# Reading a nanobody interface on the chaperone NapD

A glutamate on a helix of NapD, a chaperone from Alphaproteobacteria, meets a cluster of side chains from the starting nanobody's CDR1 and CDR2 loops. Nearby, CDR3 runs along a NapD strand. All structures and binding effects here are computed, and only experiments could confirm them.

Target sequence: MARELHISSLVVHARPEAADAIRPAMARLPGIEIHGEANGKFVLTLETESEQTIVDHLNTISLLDGVLAATLVFHHVEELTEAE

Starting nanobody: DVQLVESGGGLVQAGGSLRLSCAASGFTVSDYWMYWGRQAPGKGREWVSGILRHGTSIAYASSVKGRFTISRDNAKNTLYLQMNNLKPEDTALYYCAKPRSRRSSNLFDPGDFYWGQGTQVTVSS

Folding the sequences together gives this model.
Amino acid sequence: MARELHISSLVVHARPEAADAIRPAMARLPGIEIHGEANGKFVLTLETESEQTIVDHLNTISLLDGVLAATLVFHHVEELTEAE
Amino acid sequence: DVQLVESGGGLVQAGGSLRLSCAASGFTVSDYWMYWGRQAPGKGREWVSGILRHGTSIAYASSVKGRFTISRDNAKNTLYLQMNNLKPEDTALYYCAKPRSRRSSNLFDPGDFYWGQGTQVTVSS
């Protein structure tokens, strides 16, 4: 199986009063970066070589207290050339 | 030629169940992240659920989580949406969508997808 890099964009909608707790919890997830935040809405990117990590992170974020929705809105796959 | 043909819609009482099918031709469904969307009368299009190439599903609409399950049968090249505990708010035209590219999909851009013609689901109270 060829190695792949998955680059995804996520939108998270949370109660605004929960934002301070949610932000560090999401930032700790491997491959996640927070690129914007306003009024309880977050824009994230996720880089991973594992398609399953995308699902695992979405599930984890969806279960955080105060999160109303976590949605994958963009997905890109790039094949990686294996180095010898 | 890429074709997506939805079926299984109909009139159902609230609390009932339906199973929608999306028969695909011209490509292999397991090569792509595949999606179900819906459009209710007078409303914008809403993504319902998606399925990864390895078969794990993602729910997009929070209102359907726990009630709707996306799946596929690779031997039949067919995508399914099992809808349980249906509500009048689920009334919509349901269609499956295939990204044009194996490498990218932008769910905010309808032009990134091939769309089926859809199958109507009507839920009465």

Numbering is sequential along each chain, not by an antibody scheme. Each candidate makes substitutions in the running best, initially the starting nanobody. Residues belong to the binder unless assigned to NapD.

## Ile58→Ala + Arg103→Ser

Ile58 in CDR2 rests against NapD's Leu58, while Arg103 in CDR3 hydrogen-bonds to NapD's His76 and Val77. The candidate is predicted to underperform the running best. No reliable pose emerges; lost hydrophobic contact at position 58 is one possible cause.

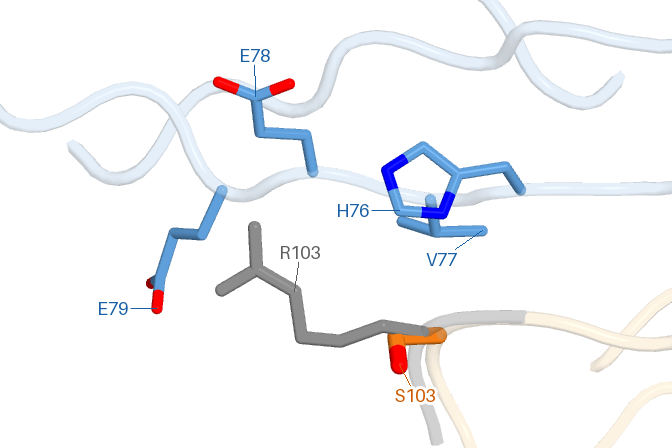
Arg103→Ser near NapD's His76 and Val77, with the old side chain gray, the new one orange and target residues blue. In every panel, a dashed line is a polar contact in that particular model; the text counts only contacts that most of the models share.

## Trp33→Lys + Asn106→Ile

Trp33 in CDR1 hydrogen-bonds to NapD's Glu51 and lies against its Ile54, Leu72 and His75. Asn106 in CDR3 touches NapD's Phe74. The modelled interface is far worse, with no dependable placement. Lysine may be a poor replacement for a broad ring, though either substitution could be responsible.

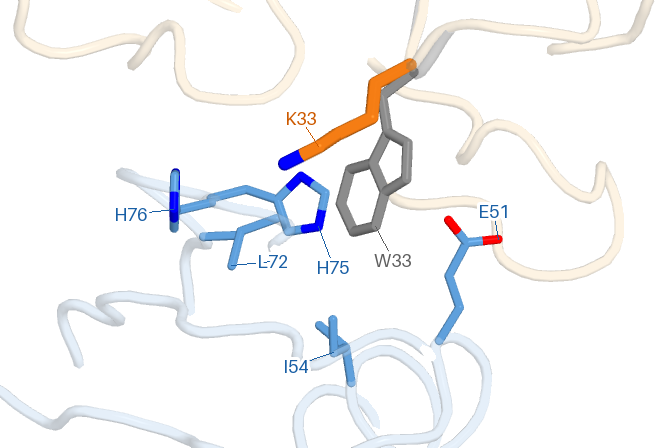
Trp33→Lys laid onto the earlier pose, near NapD's Glu51, Ile54, Leu72 and His75.

## Thr56→Leu

Thr56 in CDR2 hydrogen-bonds to Gln52 and touches Val55 on the NapD helix. The substitution strengthens predicted binding and is carried forward. Leucine gives up the hydrogen bond but lies across NapD's Glu51, Gln52 and Val55, suggesting that covering this surface is worth more than the polar contact.

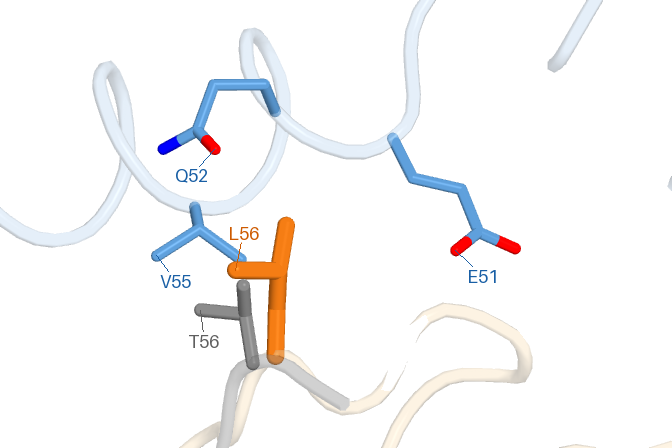
Thr56→Leu beside NapD's Glu51, Gln52 and Val55.

## Arg103→Ser + Ser105→Thr + Phe108→Leu

In CDR3, Arg103 and Ser105 pair backbone to backbone with NapD's Val77 and His75, and Phe108 touches its Val73. I'd call this a predicted winner, and it becomes the running best. Those contacts persist, Ser103 adds a backbone hydrogen bond to NapD's His76, and Leu107 replaces Asn106 against NapD's Phe74. The loop may fit the strand better, but no single substitution can claim the credit.

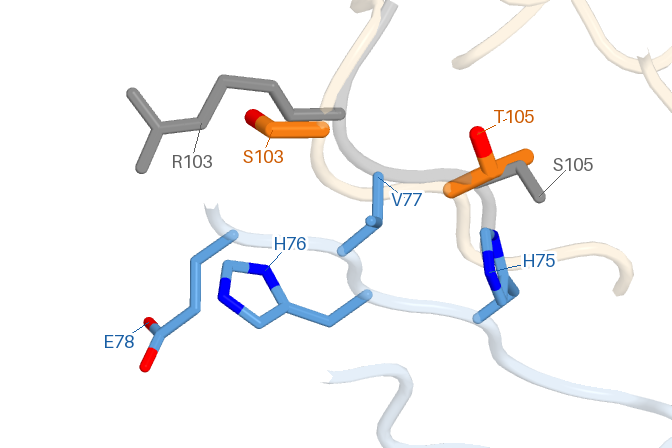
Arg103→Ser + Ser105→Thr along NapD's His75, His76 and Val77.

## Ser57→Gly + Thr105→Pro

Ser57 in CDR2 only grazes NapD's Val55, while Thr105 pairs with the backbone of NapD's His75. The candidate is predicted to fall far short of the running best and finds no convincing pose. Proline lacks an amide hydrogen and probably disrupts strand pairing; glycine may also loosen CDR2.

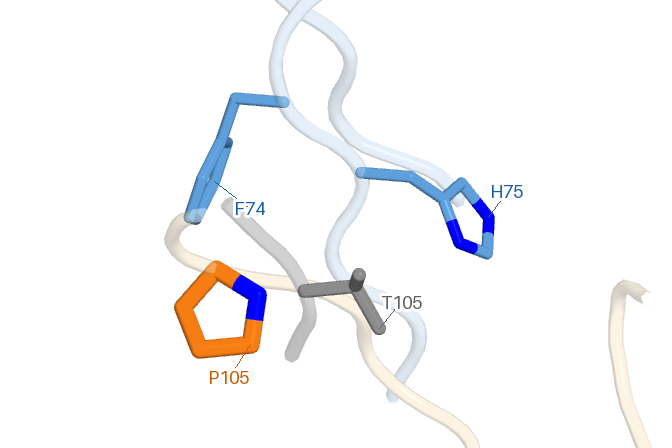
Thr105→Pro laid onto the earlier pose, near NapD's Phe74 and His75.

## His54→Ala + Thr105→Ser + Leu107→Phe

His54 in CDR2 hydrogen-bonds to NapD's Glu51. Along the NapD strand, Thr105 pairs with His75 and Leu107 contacts Leu72, Val73 and Phe74. The computed interface is worse than the running best's. Both CDR3 positions keep their contacts, but alanine holds Glu51 only through the backbone, and framework Tyr60 loses its hydrogen bond to NapD's Leu72. These losses may explain the decline.

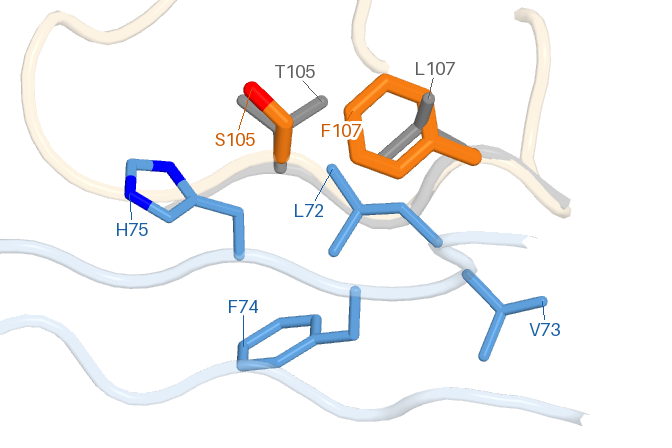
Leu107→Phe + Thr105→Ser along NapD's Leu72 through His75.

## Arg53→Tyr + His54→Ser

Arg53 in CDR2 forms salt bridges with NapD's Glu4 and Glu51, and His54 hydrogen-bonds to the latter. Together the substitutions strengthen predicted binding, and both are kept. Tyrosine lies against NapD's His6, Glu51, His75 and Val77, while serine preserves the hydrogen bonding to Glu51. Ile58 also gains contact with NapD's Val55 and Leu72. Broader packing plausibly outweighs the lost salt bridges, although the two substitutions cannot be separated.

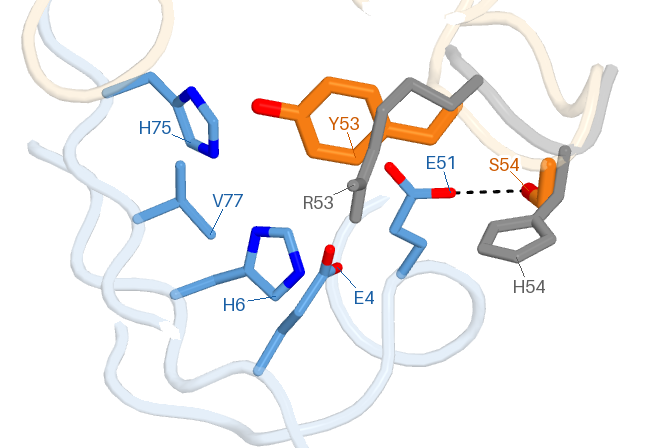
Arg53→Tyr + His54→Ser near NapD's Glu4, His6, Glu51, His75 and Val77.

## Trp33→Phe

Trp33 still hydrogen-bonds to NapD's Glu51 and covers its Ile54, Leu72 and His75. I'd call this a predicted loser by a wide margin, with no trustworthy pose. An aromatic ring alone seems insufficient: phenylalanine is smaller and lacks the indole NH that donates to glutamate.

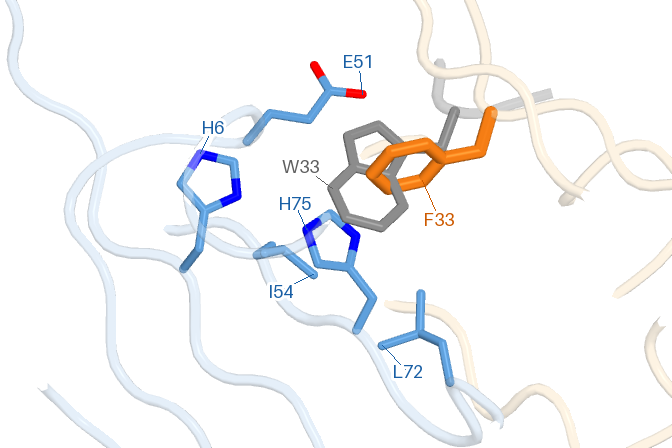
Trp33→Phe among NapD's Glu51, Ile54, Leu72 and His75.

## Ser103→Arg + Ser104→Gly + Thr105→Ile

These CDR3 residues hydrogen-bond along NapD's His75 to Val77, and Ser104 also touches its Phe74. The candidate is expected to underperform the running best badly, and its placement is uncertain. Glycine removes a hydroxyl and adds flexibility, which, with bulkier neighbours, may unsettle the pairing.

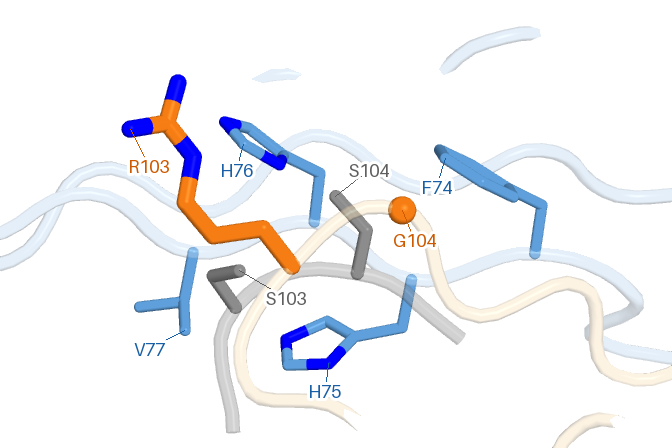
Ser103→Arg + Ser104→Gly laid onto the earlier pose, along NapD's Phe74 through Val77.

## Ser54→Leu + Ser103→Arg

Ser54 hydrogen-bonds to NapD's Glu51, and Ser103 to its His76 and Val77. The predicted interface is worse than the running best's. Arginine keeps the backbone bonds, but leucine cannot make serine's side-chain bond, and Trp33 loses its own bond to Glu51. A less well satisfied glutamate is a likely cost.

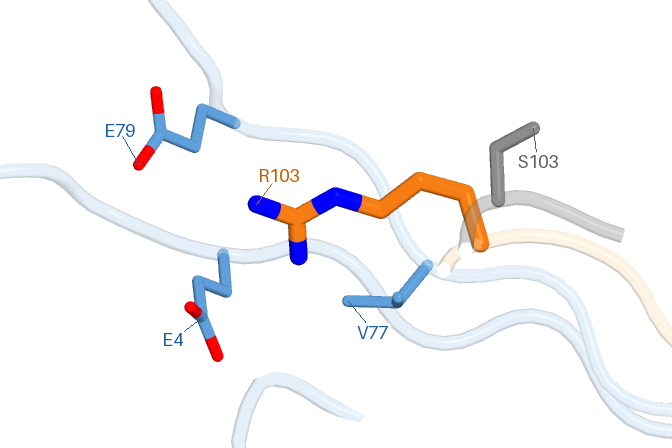
Ser103→Arg near NapD's Glu4, Val77 and Glu79.

## Arg102→Leu + Leu108→Glu

In CDR3, Arg102 forms a salt bridge with NapD's Glu4, and Leu108 leans on its Val73. The pair greatly weakens modelled binding, leaving no credible pose. Removing a charge pair and setting a carboxylate against valine could each contribute.

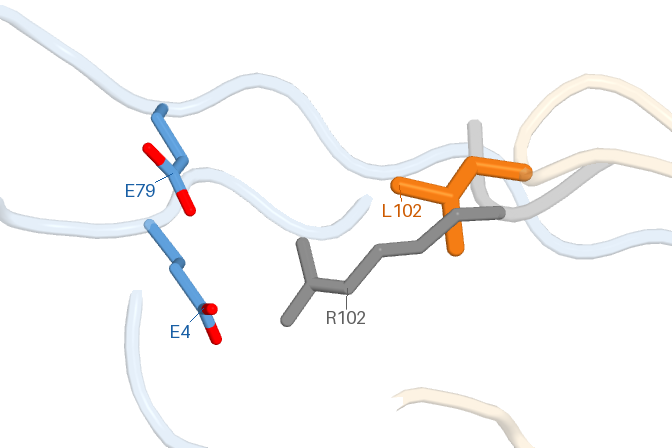
Arg102→Leu laid onto the earlier pose, near NapD's Glu4 and Glu79.

## Trp33→Gln + Tyr53→His + Ser103→Tyr

Trp33 and Tyr53 each span NapD's helix and strand, while Ser103 bonds to its His76 and Val77. I'd call this a predicted loser. Tyr103 keeps the backbone bonds, but Gln33 engages only NapD's His75, and His53 only its Glu51. Reduced packing at these two positions probably matters.

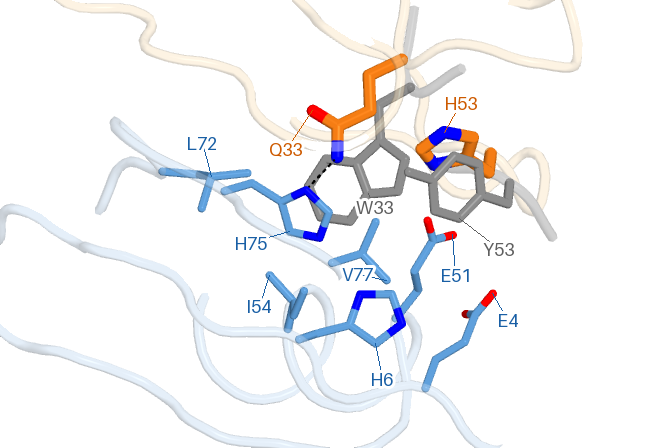
Tyr53→His + Trp33→Gln near NapD's His6, Glu51, Ile54, Leu72 and His75.

## Arg102→Trp + Thr105→Asp

Arg102 pairs with NapD's Glu4, and Thr105 with the backbone of its His75. In the prediction, the candidate trails far behind the running best and has no settled pose. Losing a positive charge while adding a negative one may suit this acidic neighbourhood poorly, and aspartate is generally unfavourable in strands.

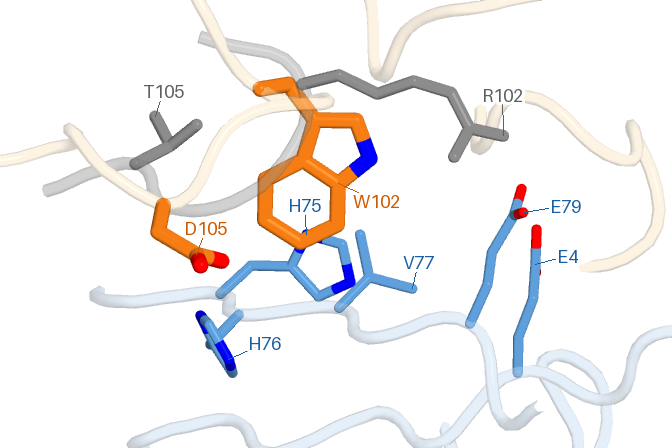
Arg102→Trp + Thr105→Asp laid onto the earlier pose, near NapD's Glu4, His75 and Glu79.

## Leu56→Ile + Leu107→Val

Leu56 covers NapD's Glu51, Gln52 and Val55; Leu107 pairs with its Val73 and touches its Phe74. The computed interface is far worse, with no reliable structure to inspect. Both replacements are hydrophobic but branch closer to the backbone, so shape or reach may be the problem.

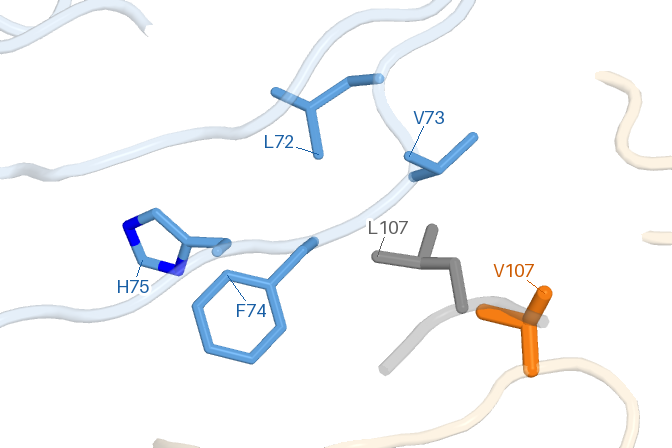
Leu107→Val laid onto the earlier pose, along NapD's Leu72 through His75.

## Asp31→Ser

Asp31 in CDR1 makes no lasting contact with NapD. The substitution leaves predicted binding about the same and is not carried forward. Serine also stays clear of the target, which likely explains the indifference, although Ile58 loses contact with NapD's Val55.

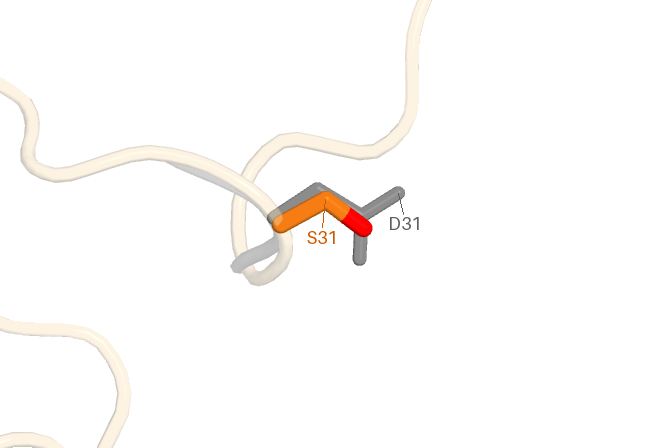
Asp31→Ser, with no NapD residue close enough to be drawn.

## Leu52→His + Arg102→Val

Leu52 in CDR2 sits against NapD's Glu51, and Arg102 forms the salt bridge to its Glu4. I'd call this a heavy predicted loss, with the pose unresolved. Valine cannot form that bridge, and histidine may fit poorly in leucine's place.

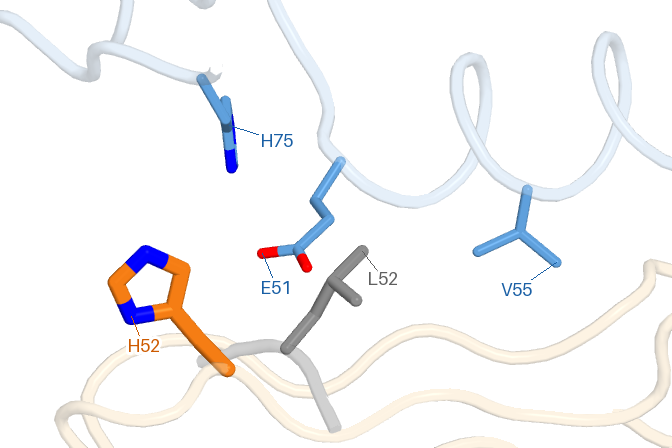
Leu52→His near NapD's Glu51, Val55 and His75.

## The final design and what NapD wants

The best design carries Arg53→Tyr + His54→Ser + Thr56→Leu + Arg103→Ser + Ser105→Thr + Phe108→Leu. Its interface is confidently modelled, and its predicted binding is far better than the starting nanobody's.

Final sequence: DVQLVESGGGLVQAGGSLRLSCAASGFTVSDYWMYWGRQAPGKGREWVSGILYSGLSIAYASSVKGRFTISRDNAKNTLYLQMNNLKPEDTALYYCAKPRSRSSTNLLDPGDFYWGQGTQVTVSS

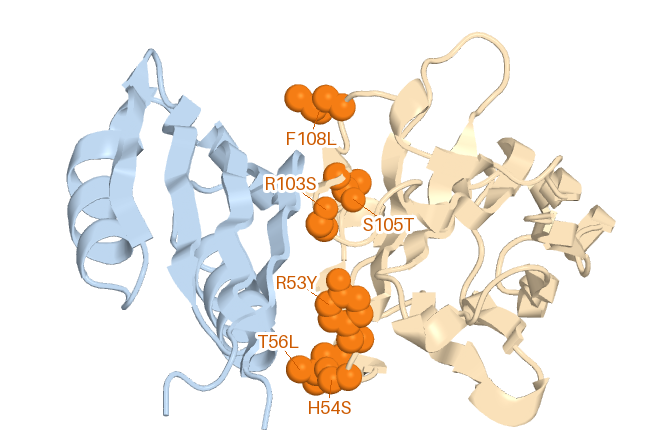
The whole final complex, with NapD pale blue, the nanobody pale orange and side chains that differ from the start as orange spheres.

Around NapD's Glu51, the predictions favor hydrogen-bond donors combined with broad packing: tryptophan at binder position 33, tyrosine at 53 together with serine at 54, and leucine at 56. Trp33 and Leu56 have the most direct support, since each position is tested alone.

Along NapD's strand, they favor a CDR3 that preserves backbone pairing, with small polar residues at 103 to 105, leucines at 107 and 108 against NapD's Val73, and arginine at 102 facing its Glu4.

They argue against shrinking Trp33 and, less directly because the substitutions come in groups, against nonpolar residues at 54, proline or aspartate at 105, an acid at 108, losing Arg102, or exchanging Leu56 and Leu107 for β-branched residues.